Nanobody variants against D-aminoacyl-tRNA deacylase

The target is D-aminoacyl-tRNA deacylase.

Target sequence: MVALIQRVKESWVKIDGTEIAKIGKGYNILLGVMKEDTTKDIEKLIKKIVKLRLFPNESGKMDKNILEVKGSVLVVSQFTLAGNAKKGNRPDFTAAMPPKEAKELYDHFCQKLSLHLPVQTGLFGAMMEVGIINDGPVTLILDSKKL

Starting nanobody, numbered sequentially along the chain: EVQLVESGGGLVQPGGSLRLSCAASGRGFSTLILAWYRQAPGKGRELVAGISRFGDTLYADSVKGRFTISRDNAKNTLYLQMNSLRPEDTAVYYCAASLRGILNRAHIGPEYYDYWGQGTLVTVSS

Co-folded model of the target and the binder:
């Protein structure tokens, strides 16, 4: 399971011009669910995300986690993180979990994360306009299979 | 359209135990977020415990370690096992359900729940 984490000043999701989710300070997370993923992959990512020290302390060093700064998370499903373009210019996404099963793990990821901190979500499988105001920027990719 | 009916309330001595049940009727029980609330005399409704559709749980600090929330999706039933009961646990206990969203620690007010039972009285007295 892959989480692309961006530290944000704000982030939002619109569908058909209507804002359905918005956060201030925190993370925007693009979440990719892979074929072999289970709830164990969710647990590894949640444990890491809650403890990551990506926020500056008083001296400007990245030292504080998202809980210490009372940050929020916006989670957006992004199956295209499974994309492979090694064989031509049309990406292959066969490493992505099928949509029905992926939605269950995405929803479960959002639920487990929300027990720690405020979570907003996109709409799984919808065409979304995602606004991301990077703070820094600071971007980190977590792969649950490498944790 | 979900209907919720609580049962299992009654009179119990301090240190005793009770198990509350909430029978749900209608479609979509397995997709609901479920909770127990209580209302003591002269007080507002407060969250006791919540459970996600995945079985993740949230407890009020006052009941943590004494109460256990659980759900049986095959029977469309929510449970609250109450152990080591105290006089301050005396209240009307309500079953509640939410159609959508996540069981969120920041969103525990009664306004986040769409369906409510009539309540069952629990009295803890010597």
């Amino acid at each position: 399971m892959v989480a692309l984490i961006q530290r944000v000043k704000e982030s939002w999701v619109k569908i058909d011009g209507t804002e359905i989710a918005k956060i201030g300070k925190g993370y925007n997370i693009l979440l990719g669910v892979m074929k072999e993923d289970t709830t164990k992959d969710i647990e590894k990512l949640i444990k890491k995300i809650v403890k990551l020290r990506l926020f500056p302390n008083e001296s400007g060093k990245m030292d504080k986690n998202i809980l210490e700064v009372k940050g929020s998370v916006l989670v957006v499903s992004q199956f295209t993180l499974a994309g492979n373009a090694k064989k031509g210019n049309r990406p292959d996404f066969t490493a992505a979990m099928p949509p029905k099963e992926a939605k269950e793990l995405y929803d479960h990821f959002c639920q487990k994360l929300s027990l720690h901190l405020p979570v907003q979500t996109g709409l799984f499988g919808a065409m979304m306009e995602v606004g991301i105001i990077n703070d820094g920027p600071v971007t980190l990719i977590l792969d649950s299979k490498k944790l | 359209e979900v209907q919720l009916v609580e049962s299992g309330g009654g009179l119990v001595q301090p240190g005793g135990s009770l198990r509350l049940s909430c029978a749900a009727s209608g479609r979509g029980f397995s997709t609901l977020i479920l909770a127990w609330y209580r209302q003591a005399p002269g007080k507002g409704r407060e969250l006791v415990a919540g459970i996600s559709r995945f079985g993740d749980t949230l407890y009020a600090d006052s009941v943590k370690g004494r109460f256990t929330i659980s759900r049986d999706n095959a029977k469309n039933t929510l449970y609250l096992q109450m152990n080591s009961l105290r006089p301050e646990d005396t209240a009307v206990y309500y079953c509640a359900a939410s159609l959508r969203g996540i069981l969120n620690r920041a969103h525990i007010g009664p306004e986040y729940y769409d369906y409510w039972g009539q309540g069952t009285l629990v009295t803890v007295s010597s």

All structures and binding effects here come from computation, not from measurement.

Q: The edit G101K puts lysine in place of the binder's Gly101, a CDR3 residue with no lasting target contact. Is it predicted to raise binding?

A: It is, by a large margin, and this mutant becomes the parent sequence. Lys101 lies near the target's Lys103, a pairing of like charges, so the contacts do not explain the gain.

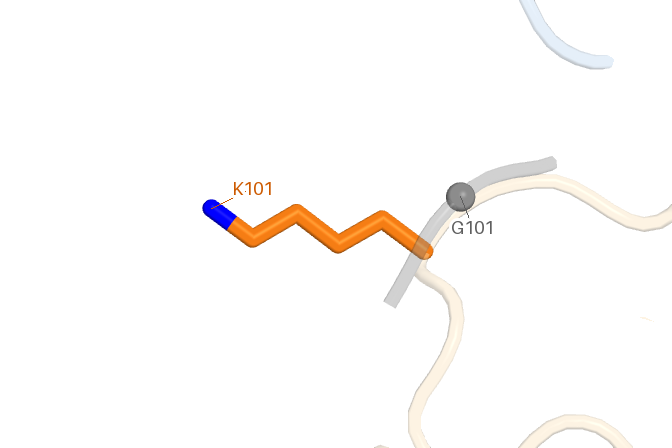
The G101K site, with no target residue near enough to draw; close-ups show the old side chain in gray, the new one in orange and target residues in blue. Throughout, dashed lines are the polar contacts of just the one model drawn; the description keeps to bonds found in a majority of the models.

Q: The binder's Ser52 in CDR2 rests against target Gln111. Its Leu103 in CDR3 makes a backbone hydrogen bond to that glutamine and leans on target Leu115. Is there any predicted benefit from S52T with L103N?

A: None. The pair is a major predicted liability, and the parent sequence stays. The mutant cannot be placed reliably on the target. Polar asparagine may be a poor neighbor for a leucine, or threonine may crowd the glutamine, but the effects cannot be separated.

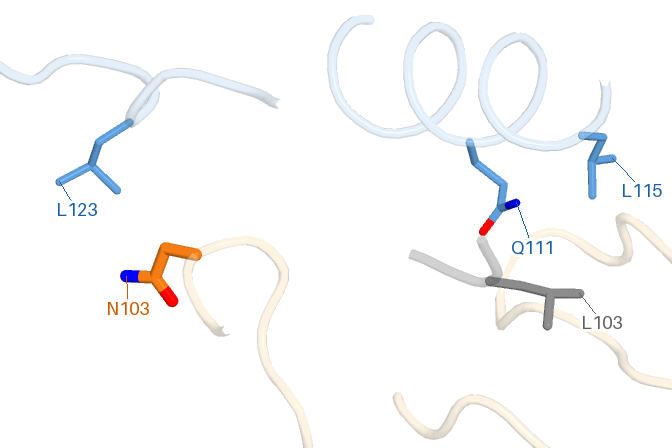
L103N, with the mutant overlaid on the parent's pose beside target Gln111, Leu115 and Leu123.

Q: K101S replaces the binder's Lys101, which sits near target Lys103. Does this mutant enhance modelled binding?

A: No, it sharply reduces modelled binding and is set aside. No dependable binding arrangement emerges, even though a possible repulsion is gone. Since glycine and serine both fare badly here, lysine's length or charge may support the loop indirectly.

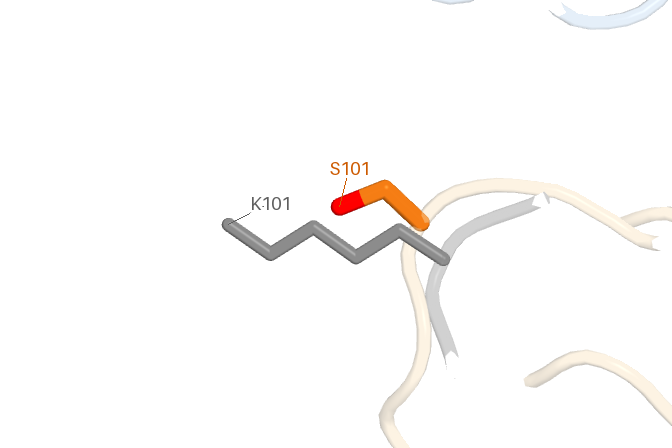
K101S, with no target residue within drawing range.

Q: The binder's Phe54 in CDR2 lies across Asp107, His108 and Gln111 of a target helix. Would the F54N mutant be expected to bind better or worse than the parent sequence?

A: Far worse, by prediction, so Phe54 stays. The mutant's position on the target is uncertain. A small amide probably cannot replace the broad surface that the ring lays over the helix.

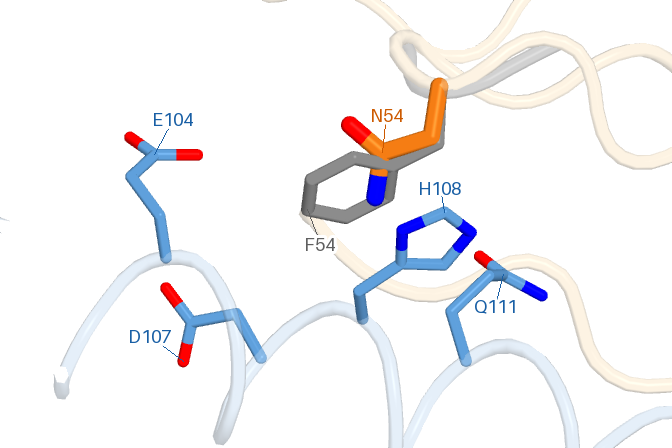
F54N, superimposed on the parent's pose with target Glu104, Asp107, His108 and Gln111.

Q: The binder's Arg53 in CDR2 forms salt bridges with target Glu104 and Asp107. Say whether R53D raises predicted binding.

A: It doesn't; it lowers predicted binding greatly, and the edit is dropped. No convincing complex forms in the model. The likely cause is repulsion, since aspartate brings a negative charge to an acidic patch.

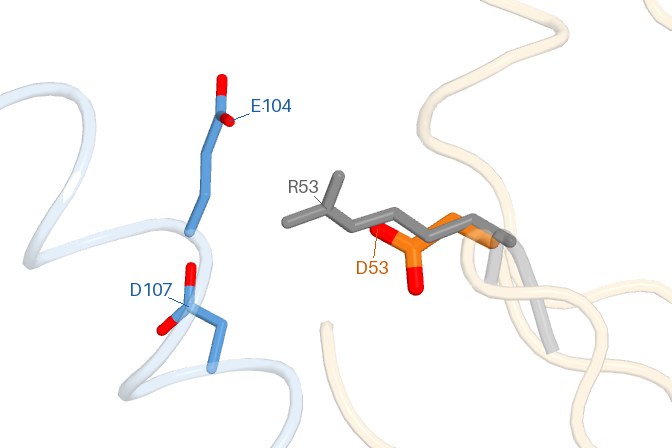
R53D beside target Glu104 and Asp107.

Q: In the binder's CDR3, Ile102 contacts target Cys110 and Gln111, while Asn104 grazes target Ser114 and Val119. Does any binding benefit come from I102W with N104S?

A: Yes, a predicted benefit, and both edits enter the parent sequence. Trp102 keeps the isoleucine's partners and also reaches target Asp107, Ser114 and Thr121, while Ser104 only brushes target Ser114. Target Leu115 now rests against binder Arg105 instead of binder Asp56, and binder Lys101 is no longer close to target Lys103. The large ring plausibly helps by spanning from the helix to a nearby strand, though neither edit is tested alone.

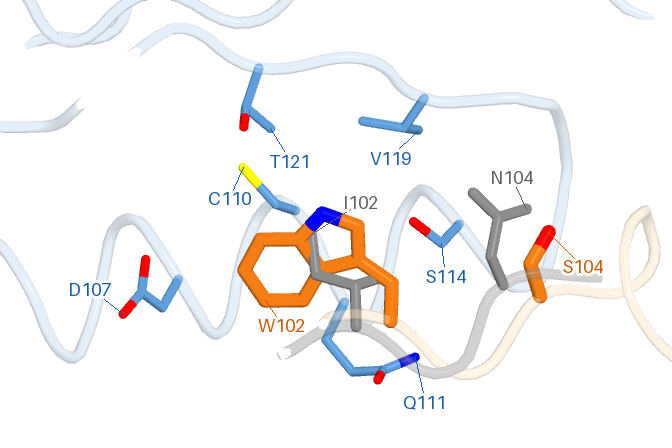
I102W and N104S among target Asp107, Cys110, Gln111, Ser114, Val119 and Thr121.

Q: The binder's Arg53 pairs with target Glu104 and Asp107 and lies near target Lys103. Its Trp102 covers target Asp107, Cys110, Gln111, Ser114 and Thr121. Does the mutant with R53K and W102Y enhance computed binding?

A: Yes, it enhances computed binding and becomes the parent sequence. Tyr102 gives up target Ser114, keeps the other contacts and adds a hydrogen bond to target Asp107. Lys53 only skims that aspartate, losing both the salt bridges and the like-charge neighbor. Binder Arg105 trades its packing against target Leu115 for a backbone hydrogen bond with target Ser114, and binder Ala106 meets target Pro118. Tyrosine's ring and hydroxyl may suit this partly polar surface, but the credit belongs to the pair. The salt bridges at binder position 53 appear dispensable.

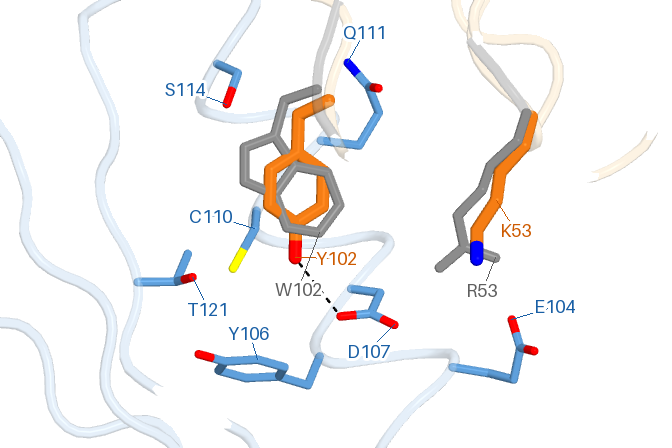
W102Y and R53K, with target residues including Glu104, Asp107, Cys110, Gln111 and Thr121.

Q: The binder's Arg105 in CDR3 hydrogen-bonds to the backbone of target Ser114 and Leu115. Would the R105S mutant bind better or worse than the parent sequence?

A: Neither; predicted binding is about the same, and Arg105 is retained. Ser105 keeps those bonds, adds another to the backbone of target Ser114 and nestles against target Leu115. Reaching the target's backbone here seems to need neither a long side chain nor a charge.

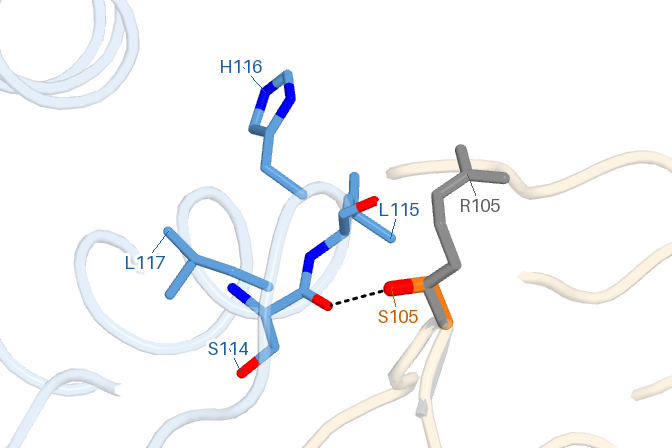
R105S next to target Ser114, Leu115, His116 and Leu117.

Q: The binder's Ile33 in CDR1 has no persistent target contact, and its Ser104 lightly touches target Ser114. Say whether I33V with S104T raises predicted binding.

A: It doesn't; the pair lowers predicted binding and is not kept. Thr104 gains a hydrogen bond to the backbone of target Ser114, but binder Tyr102 loses target Thr121 and binder Ala106 loses target Pro118. Either edit might shift CDR3 enough to cost more than the new bond returns.

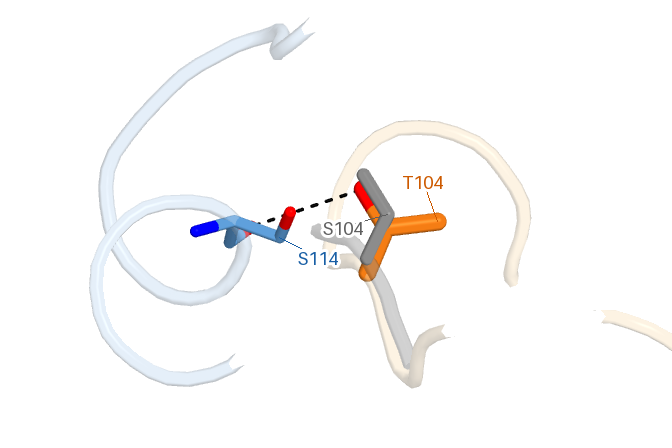
S104T beside target Ser114.

Q: The binder's Phe54 covers target Asp107, His108 and Gln111, and its Leu103 engages target Gln111 and Leu115. Is any binding benefit expected from F54H with L103S?

A: None. The predicted loss is large, and the parent sequence stands. The model finds no trustworthy placement for the mutant. Both edits make a hydrophobic contact residue more polar, which probably undermines packing along the helix, although their shares are unknown.

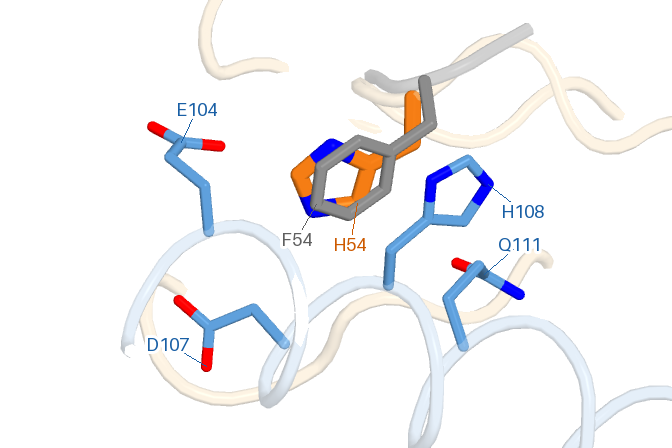
F54H, laid over the parent's pose near target Glu104, Asp107, His108 and Gln111.

Q: F54I changes the same binder ring over target Asp107, His108 and Gln111, while L58I changes a CDR2 leucine that just reaches target Leu115. Does this mutant enhance modelled binding?

A: No, it reduces modelled binding severely and is discarded. Ile54 holds target His108 and Gln111 but loses Asp107, and Ile58 remains marginal. Binder Asp56 picks up target Leu115 but loses its hydrogen bond to target His108. Binder Leu103 parts from target Leu115, and binder Arg105 loses its backbone bond with target Ser114. Hydrophobicity alone may not substitute for a flat ring, though L58I could contribute.

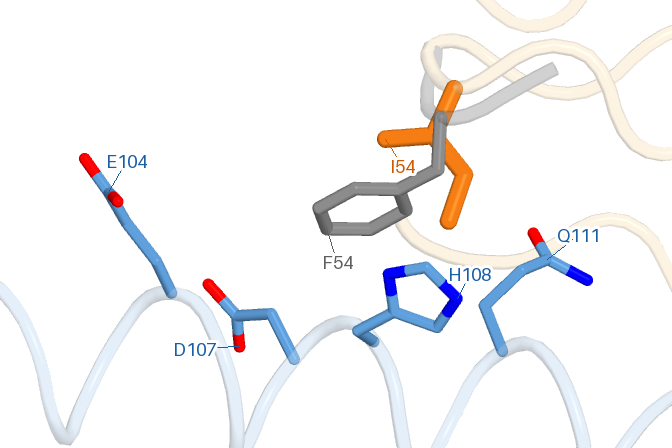
F54I facing target Glu104, Asp107, His108 and Gln111.

Q: The binder's Asp56 in CDR2 hydrogen-bonds to target His108, touches target Gln111 and forms a salt bridge with target Lys112. Its Leu103 bonds to target Gln111 and lies against target Leu115. Would a mutant with D56E and L103V bind better or worse than the parent sequence?

A: Worse, as computed, so neither edit carries forward. Glu56 preserves the aspartate's interactions and also presses against target His108. Val103 keeps the backbone bond but no longer reaches target Leu115. That lost hydrophobic contact is a plausible cause, although the longer acid may also fit less well.

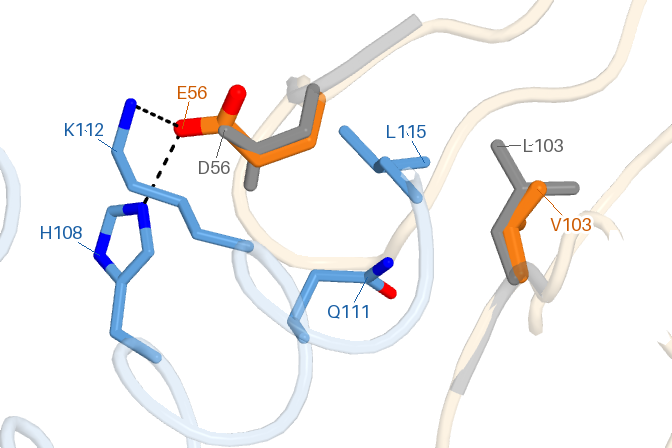
D56E and L103V with target His108, Gln111, Lys112 and Leu115.

Q: The binder's Ser52 sits against target Gln111. Its Tyr102 hydrogen-bonds to target Asp107 and also covers target Cys110, Gln111 and Thr121. Say whether S52G with Y102V raises predicted binding.

A: It doesn't; predicted binding falls steeply, and the parent sequence is unchanged. Gly52 hardly reaches target Gln111. Val102 contacts target Cys110, Gln111 and Ser114 but loses Asp107 and Thr121. Binder Asp56 and Leu58 settle against target Leu115 without making up the difference. The smaller residues together probably leave too much of the site uncovered.

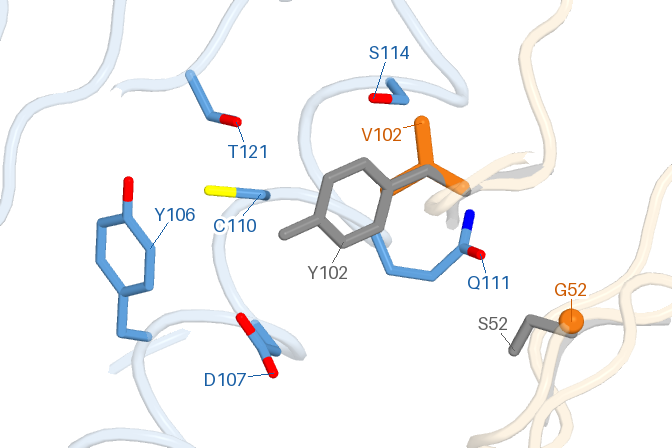
Y102V and S52G, with target residues including Asp107, Cys110, Gln111, Ser114 and Thr121.

Q: The binder's His107 in CDR3 makes no regular contact with the target. Is there any binding benefit from H107G?

A: No benefit and no harm are predicted, so the histidine stays. Gly107 makes no steady contact either. Binder Tyr102 loses touch with target Thr121, which suggests that this contact alone matters little.

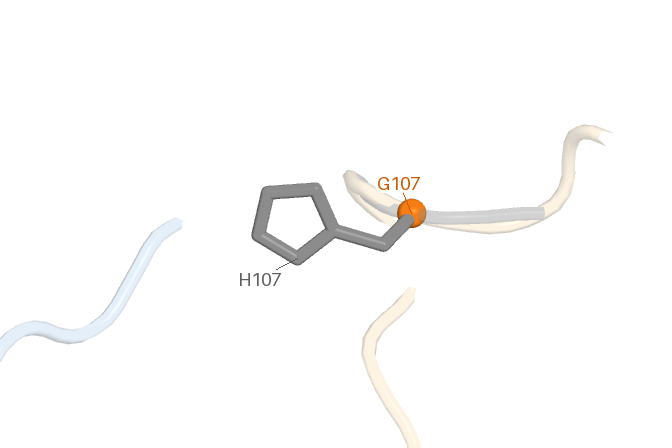
H107G, with no target residue close enough to show.

Q: The binder's Phe54 rests on target Asp107, His108 and Gln111, and its Asp56 engages target His108, Gln111 and Lys112. Does the mutant with F54L and D56Q enhance computed binding?

A: No, it greatly reduces computed binding and is rejected. Its bound position cannot be predicted with confidence. Removing both the aromatic ring and the charge that pairs with target Lys112 probably loosens CDR2's hold, but neither edit is isolated.

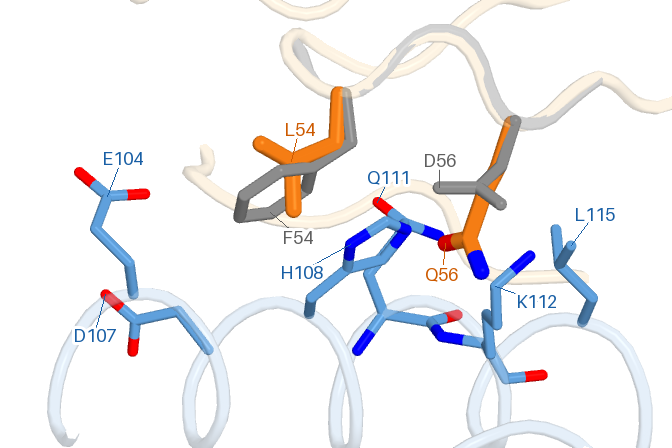
D56Q and F54L, placed on the parent's pose with target Glu104, Asp107, His108, Gln111, Lys112 and Leu115.

Q: The binder's Thr57 in CDR2 grazes target Leu115. Its Tyr102 lies on target Asp107, Cys110, Gln111 and Thr121, hydrogen-bonding to the aspartate. Would a mutant with T57Y and Y102F bind better or worse than the parent sequence?

A: Neither; it is expected to bind about as well, and the parent sequence is kept. Phe102 retains the ring contacts without the hydrogen bond, Tyr57 stays peripheral, and binder Leu58 gains contact with target Leu115. The ring seems to matter more than the hydroxyl, unless T57Y offsets a loss.

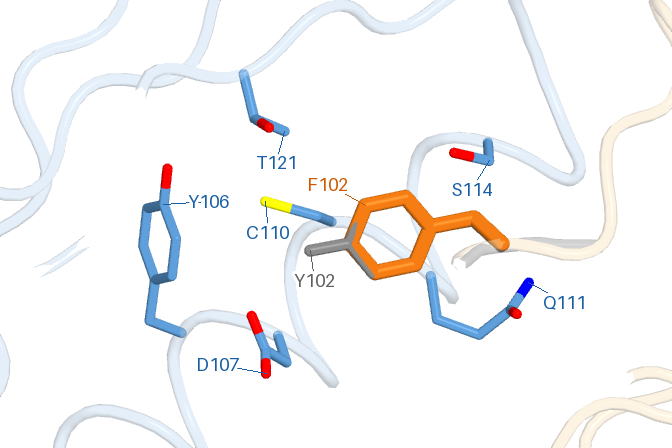
Y102F among target Tyr106, Asp107, Cys110, Gln111, Ser114 and Thr121.

The best design overall carries R53K, G101K, I102Y and N104S, and is predicted to bind far better than the start, with a confidently modelled interface.

Its sequence: EVQLVESGGGLVQPGGSLRLSCAASGRGFSTLILAWYRQAPGKGRELVAGISKFGDTLYADSVKGRFTISRDNAKNTLYLQMNSLRPEDTAVYYCAASLRKYLSRAHIGPEYYDYWGQGTLVTVSS

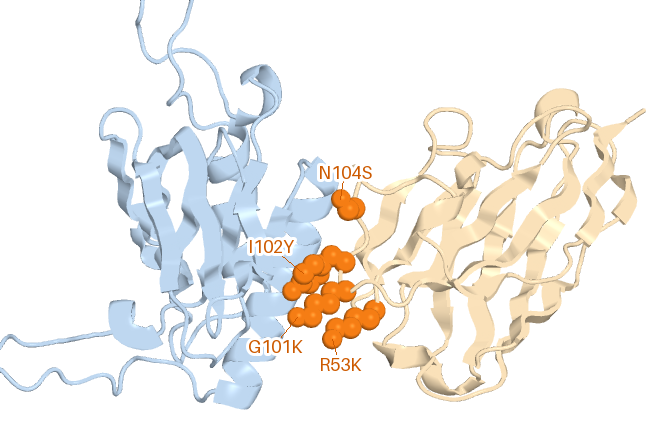
The whole final complex, with the target in pale blue, the binder in pale orange and side chains that differ from the start as orange spheres.

The predictions favor a binder whose CDR2 and CDR3 close around target Gln111 and cover its helix from Asp107 to Leu115. On the binder, they favor phenylalanine at 54, an aromatic ring at 102, where tyrosine and phenylalanine appear comparable, and leucine at 103 to reach target Leu115. Binder Ser52 against target Gln111 and binder Asp56 facing target His108 and Lys112 complete the core, although much of this evidence comes from paired edits. Lysine is strongly favored at binder position 101 for reasons the contacts leave open, while position 105 accepts serine and position 107 accepts glycine.

In the binder, the predictions argue against an acid at 53 opposite the target's acidic patch, glycine or serine at 101, polar or aliphatic replacements for Phe54, and combinations that remove the ring at 102 or make Leu103 shorter or more polar.